Biochemist: The target is a protein annotated as "RNA signal recognition particle 4.5S RNA", possibly just one domain: MSNYIDGFMLPIPRKHLHEYKAVAEQVAEIWKEYGALAYFEYVGEDLKLEGTRSFAEVVDLQEDEVVVFGWALFSSKEVRDQANKQVPKDPRMGKLVGPLTDKSKLIFDASRMVYGGFQSLV

The starting design is a 64-residue minibinder: GETILRRFIREARAARTREEVQAAYERFVARQDEAERRGSPAALSPSKMALGLRLFILMALSVR

Predicted structure:
């Protein structure tokens, strides 16, 4: 059996990073209950490099946004597939966001997210 | 025919509140459960189910 990851990257408005973090913390715990060995989301910091395409370019990052890069680690593709089948059905997922407040707006483009599965190379 | 995932995306994009996005997500899960129960080829792969969840989170956070 070989380790397997799901990886993702998305732009998040800087002003709303705290609300996203609260959601991500709940998501991380639920995935680990379904067999993820680890779950991480990281905020981009040093992304301006010459000579390559950047993470910021991949998600078409806007001035007031940050890149969030994350992954879930599984002991096998089979464990990952089962978790990916079951986690979306967990009742907690439909309740991840609280009641809206009229004073809060989150504006980001979900179509700029990338997502995929990666098998072990090393 | 419209896939279960495309139907969710369409419903969530039409939603005007987080509650409506959440309701669309509940229907998405229910449609998947039914498709799996029937052994239907309409059932989404695990990857597409996980993608649907991530899209739900982002779309719910995108509405007031």

How does it sit?

Structural biologist: Its third helix lies along a largely hydrophobic surface, while its second forms salt bridges to target Glu19 and Lys89. All structures and binding effects here are computed, not measured. Each variant is compared with the template, the best design so far.

Biochemist: What does the binder variant p.Ala50Ile + p.Ala60Tyr do?

Structural biologist: Ala50 rests on target Asn84 and Tyr115, and Ala60 on target Val97. Computed binding goes down sharply, with no reliable pose. Crowding at either site could be responsible.

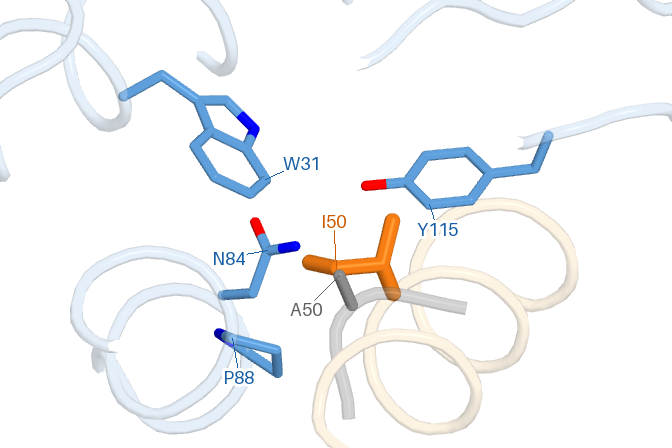
The p.Ala50Ile change near target Asn84 and Tyr115, with the old side chain gray, the new orange and target residues blue. Throughout, dashed lines are the polar contacts of just the one model drawn; the text goes by what most predictions agree on, which may be fewer bonds.

Biochemist: And p.Gln22Glu + p.Asp33Thr?

Structural biologist: Gln22 hydrogen-bonds to the backbone of target Val97; Asp33 forms a salt bridge with target Lys89. The pair is predicted to be neutral. Both replacements only graze the target, suggesting those polar links are dispensable.

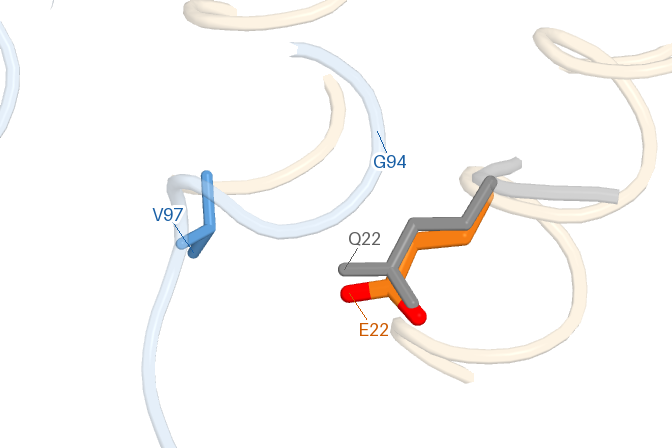
The p.Gln22Glu change beside target Gly94 and Val97.

Biochemist: What about p.Arg54His + p.Phe56Tyr?

Structural biologist: Arg54 lies against target Phe8, Tyr39, Met113 and Tyr115, hydrogen-bonding to Tyr39; Phe56 touches target Gly94. Computed binding hardly moves. His54 loses target Tyr39, while Tyr56 gains a hydrogen bond to the target's Gly94 backbone, possibly compensating.

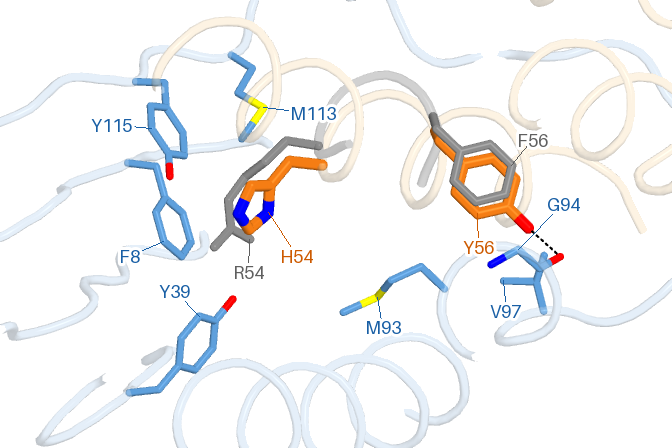
The p.Arg54His + p.Phe56Tyr changes with target Phe8, Tyr39 and Gly94.

Biochemist: How does p.Tyr25Gly + p.Arg54Glu fare?

Structural biologist: Tyr25 hydrogen-bonds to the backbone of target Pro88, and Arg54 occupies that aromatic pocket. This variant is expected to be a much weaker binder, and its placement is uncertain. Glycine may loosen the helix, or the pocket may reject a negative charge.

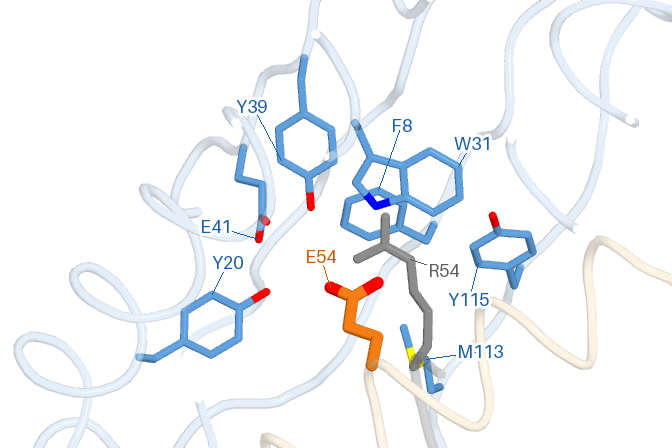
The p.Arg54Glu change among target Phe8, Tyr39 and Glu41.

Biochemist: And p.Tyr25Ala + p.Leu61His?

Structural biologist: Besides Tyr25's link to target Pro88, this removes the leucine lying on target Glu19, Tyr20 and Val97. It is predicted to be very harmful. No dependable pose emerges; losing either the ring or leucine's hydrophobic surface might explain it.

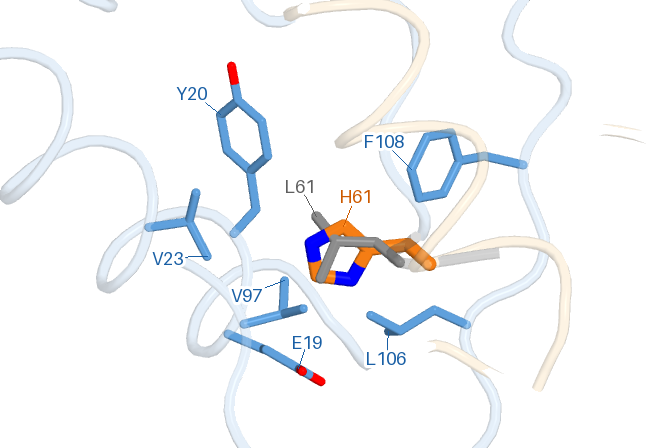
The p.Leu61His change, overlaid on the template's pose, near target Glu19, Tyr20 and Val97.

Biochemist: What happens with p.Gln32Ile + p.Leu53Ile?

Structural biologist: Gln32 just brushes target Lys89, whereas Leu53 nestles against target Trp31, Pro88 and Met93. The changes are predicted to be harmless. Ile32 makes no lasting contact, and Ile53 keeps leucine's partners and adds target Val87, apparently doing the same hydrophobic job.

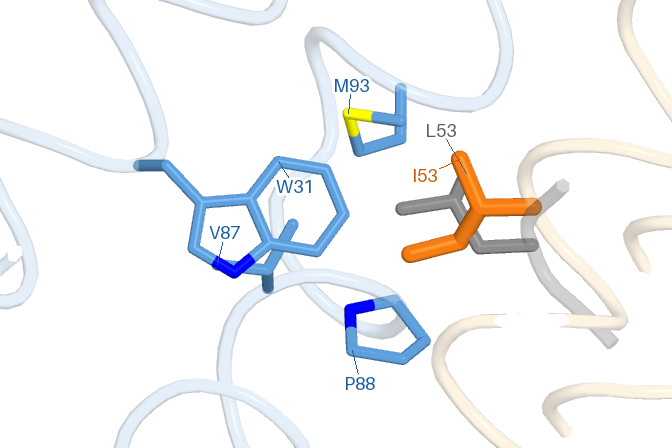
The p.Leu53Ile change among target Trp31, Val87, Pro88 and Met93.

Biochemist: And p.Arg54Lys alone?

Structural biologist: Arg54 reaches through the pocket to target Tyr39. Computed binding stays about level. Lysine keeps that hydrogen bond and touches target Phe8, Met113 and Tyr115, so one long cationic side chain seems to substitute for another.

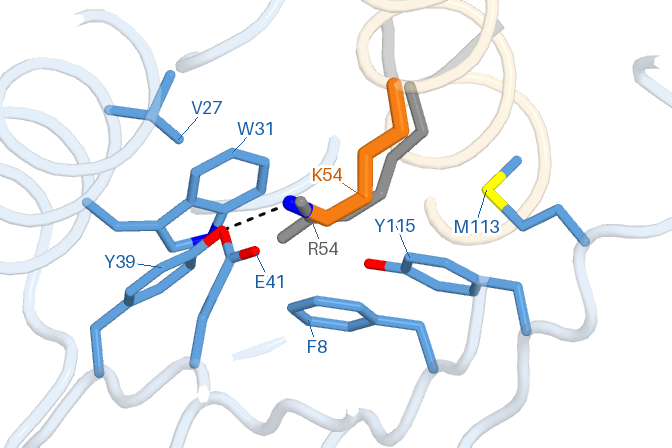
The p.Arg54Lys change with target Phe8, Tyr39, Met113 and Tyr115.

Biochemist: What of p.Ser62Arg + p.Val63Leu?

Structural biologist: Both loop residues skim target Leu106, and Val63 also skims target Leu100. The variant is inferior by the score and has no convincing pose. Such light contacts don't explain the loss.

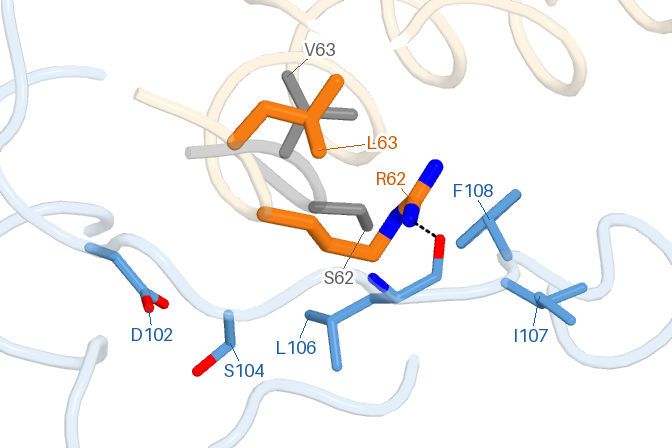
The p.Ser62Arg + p.Val63Leu changes near target Ser104, Leu106 and Phe108.

Biochemist: How about p.Tyr25Met + p.Leu58Pro?

Structural biologist: Tyr25 bonds to target Pro88, and Leu58 leans on target Leu10. Together the changes are predicted to be neutral. Met25 still touches target Pro88, Pro58 meets target Leu10 and Phe108, and binder Ser62 hydrogen-bonds to the target's Leu106 backbone. These contacts may offset proline's usual cost in a helix.

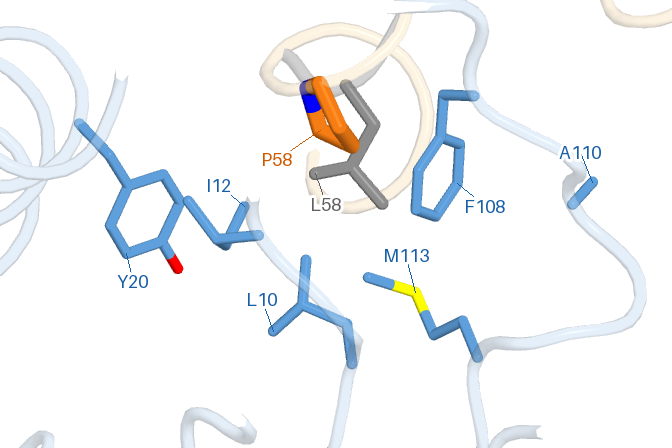
The p.Leu58Pro change beside target Leu10 and Phe108.

Biochemist: And p.Leu53Asp + p.Leu58Lys?

Structural biologist: These leucines cover target Trp31, Pro88, Met93 and Leu10. Computed binding goes down steeply, leaving no trustworthy pose. Burying charge against hydrophobic surface is probably costly, though either change could dominate.

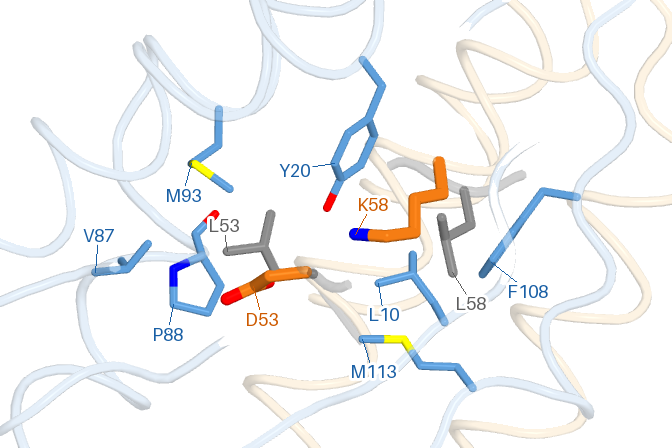
The p.Leu53Asp + p.Leu58Lys changes with target Leu10, Pro88 and Met93.

Biochemist: What does p.Met49Gln + p.Ile57Val do?

Structural biologist: Met49 contacts target Pro88; Ile57 contacts target Val23 and Leu96. A weaker binder is expected, with no settled placement. Each change reduces hydrophobic surface, a plausible cause.

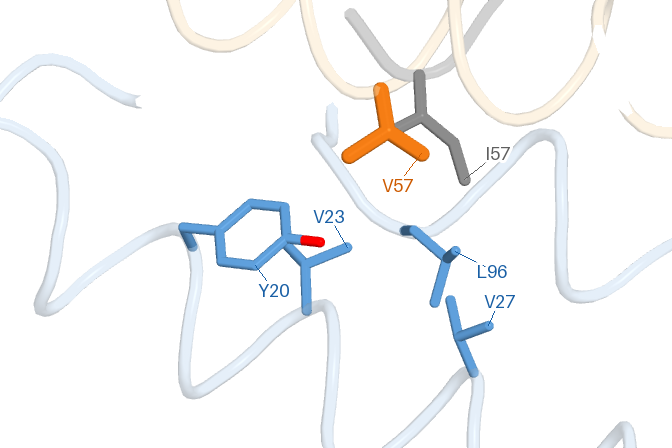
The p.Ile57Val change near target Val23 and Leu96.

Biochemist: And p.Phe56Ile?

Structural biologist: Phe56 lies over target Gly94. The change is predicted to be deleterious. The pose is uncertain, but a flat ring may cover glycine's exposed backbone better than a branched side chain.

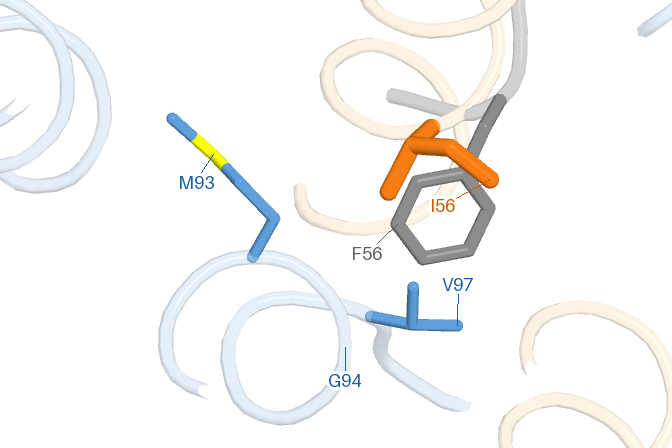
The p.Phe56Ile change beside target Met93, Gly94 and Val97.

Biochemist: What about p.Ala50Leu?

Structural biologist: Ala50 sits against target Asn84 and Tyr115. Computed binding goes down, and no clear pose remains. The site probably has little room, which also fits the earlier isoleucine variant.

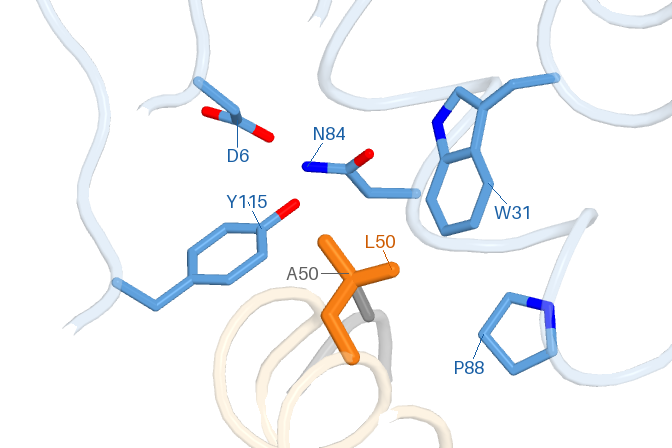
The p.Ala50Leu change among target Trp31, Asn84 and Tyr115.

Biochemist: And p.Ile57Arg?

Structural biologist: Ile57 touches target Val23 and Leu96. The swap is predicted to be harmless. Arginine runs along target Tyr20 and Val27, hydrogen-bonds to that tyrosine and forms a salt bridge with target Glu41. Finding partners likely pays for bringing in the charge.

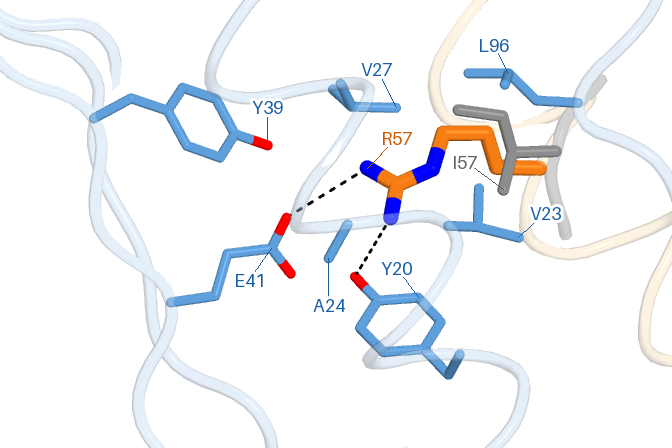
The p.Ile57Arg change with target Tyr20, Val27 and Glu41.

Biochemist: How does p.Arg54Tyr fare?

Structural biologist: In the template, still the starting design, Arg54 meets target Phe8, Tyr39, Met113 and Tyr115. This variant is expected to be a much stronger binder and becomes the template. Tyr54 contacts target Phe8, Val27, Met113 and Tyr115 and hydrogen-bonds to target Trp31 and Tyr39. Its ring probably suits the aromatic lining, while its hydroxyl satisfies polar groups without burying a charge.

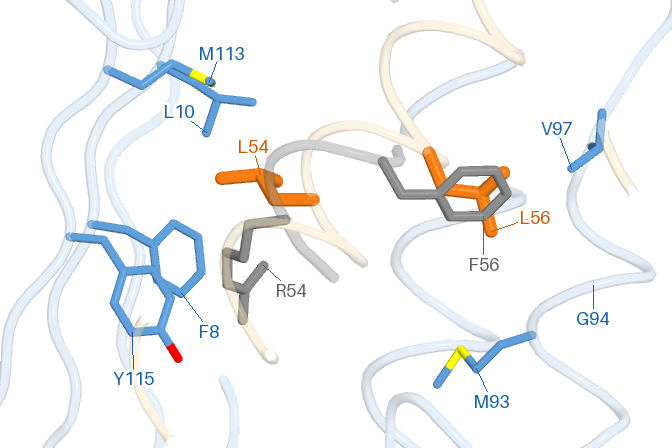
The p.Arg54Leu + p.Phe56Leu changes near target Phe8, Leu10, Val97 and Met113.

Biochemist: And p.Arg54Leu + p.Phe56Leu, which comes just before that variant and is compared with the starting design?

Structural biologist: There Arg54 bonds to target Tyr39, and Phe56 covers target Gly94. The pair is predicted to be harmful and is not kept. Leu54 touches only target Leu10 and Met113, Leu56 shifts to target Val97, and binder Arg18 loses its salt bridge to target Glu19. Either change may be responsible; leucine lacks the aromatic contacts that arginine and tyrosine make at 54.

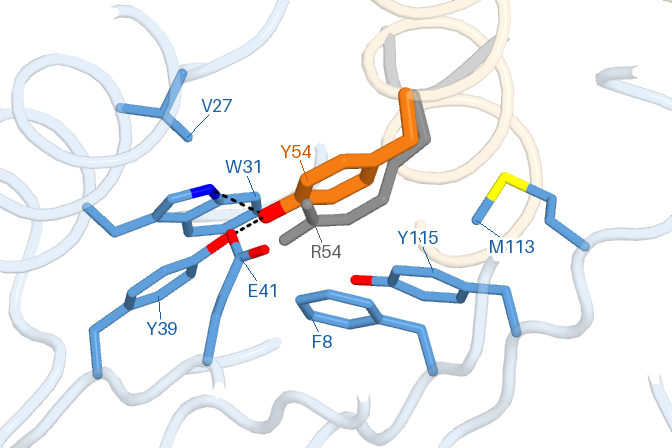
The p.Arg54Tyr change among target Phe8, Trp31, Tyr39 and Tyr115.

Biochemist: On the Tyr54 template, what about p.Phe56Tyr + p.Val63Leu?

Structural biologist: Phe56 covers target Gly94, and Val63 grazes target Leu106. The variant is inferior by the score. Tyr56 hydrogen-bonds to the target's Gly94 backbone, and Leu63 brushes target Ser104 and Leu106. These contacts leave the drop unexplained.

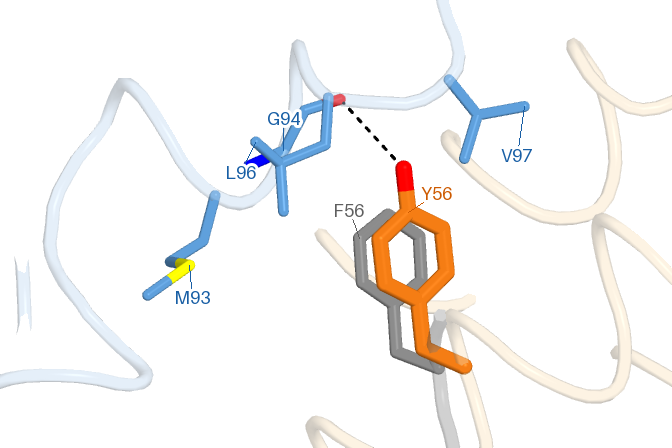
The p.Phe56Tyr change beside target Gly94 and Val97.

Biochemist: And p.Asp33Thr + p.Leu61Tyr?

Structural biologist: Asp33 pairs with target Lys89; Leu61 lies on target Glu19, Tyr20 and Val97. Computed binding goes up greatly, and both changes are kept. Thr33 scarcely reaches target Lys89, while Tyr61 retains leucine's partners and adds target Ile12, Pro13 and His16. Binder Arg64 also gains a backbone hydrogen bond with target Lys105. The ring's wider reach is a plausible reason, though no variant isolates it.

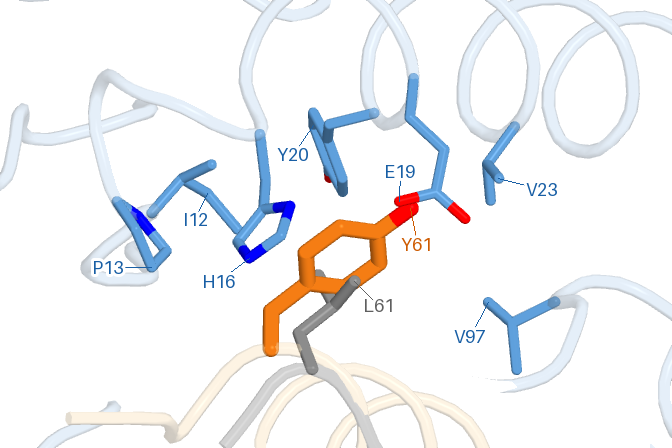
The p.Leu61Tyr change, with the old binder overlaid on the new pose, near target Ile12, Pro13, His16 and Tyr20.

Biochemist: Which design is best overall?

Structural biologist: The one carrying p.Asp33Thr + p.Arg54Tyr + p.Leu61Tyr, which has a confidently modelled interface and is expected to bind far more strongly than the start: GETILRRFIREARAARTREEVQAAYERFVARQTEAERRGSPAALSPSKMALGLYLFILMAYSVR

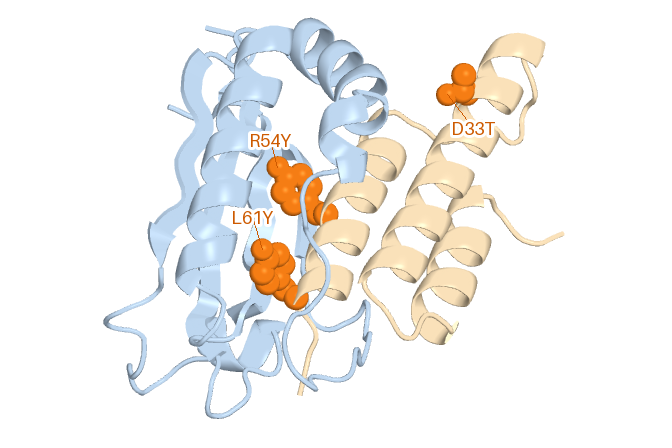
The final complex, with the target pale blue, the binder pale orange and side chains that differ from the start as orange spheres.

Biochemist: What does this target want from a binder?

Structural biologist: The predictions favor a mostly hydrophobic third helix, with tyrosine at binder position 54 to fill the aromatic pocket and hydrogen-bond to target Trp31 and Tyr39. They also favor tyrosine at 61, at least alongside threonine at 33. Position 50 does best small, 53 aliphatic and 56 as phenylalanine. Position 57 accepts isoleucine or an arginine that finds polar partners, and the salt bridge from 33 looks optional.

They argue against bulk at 50 and isoleucine at 56. Paired changes also warn, less specifically, against charges at 53 and 58, glutamate or leucine at 54, tiny residues at 25, histidine at 61 and larger residues at 62 and 63.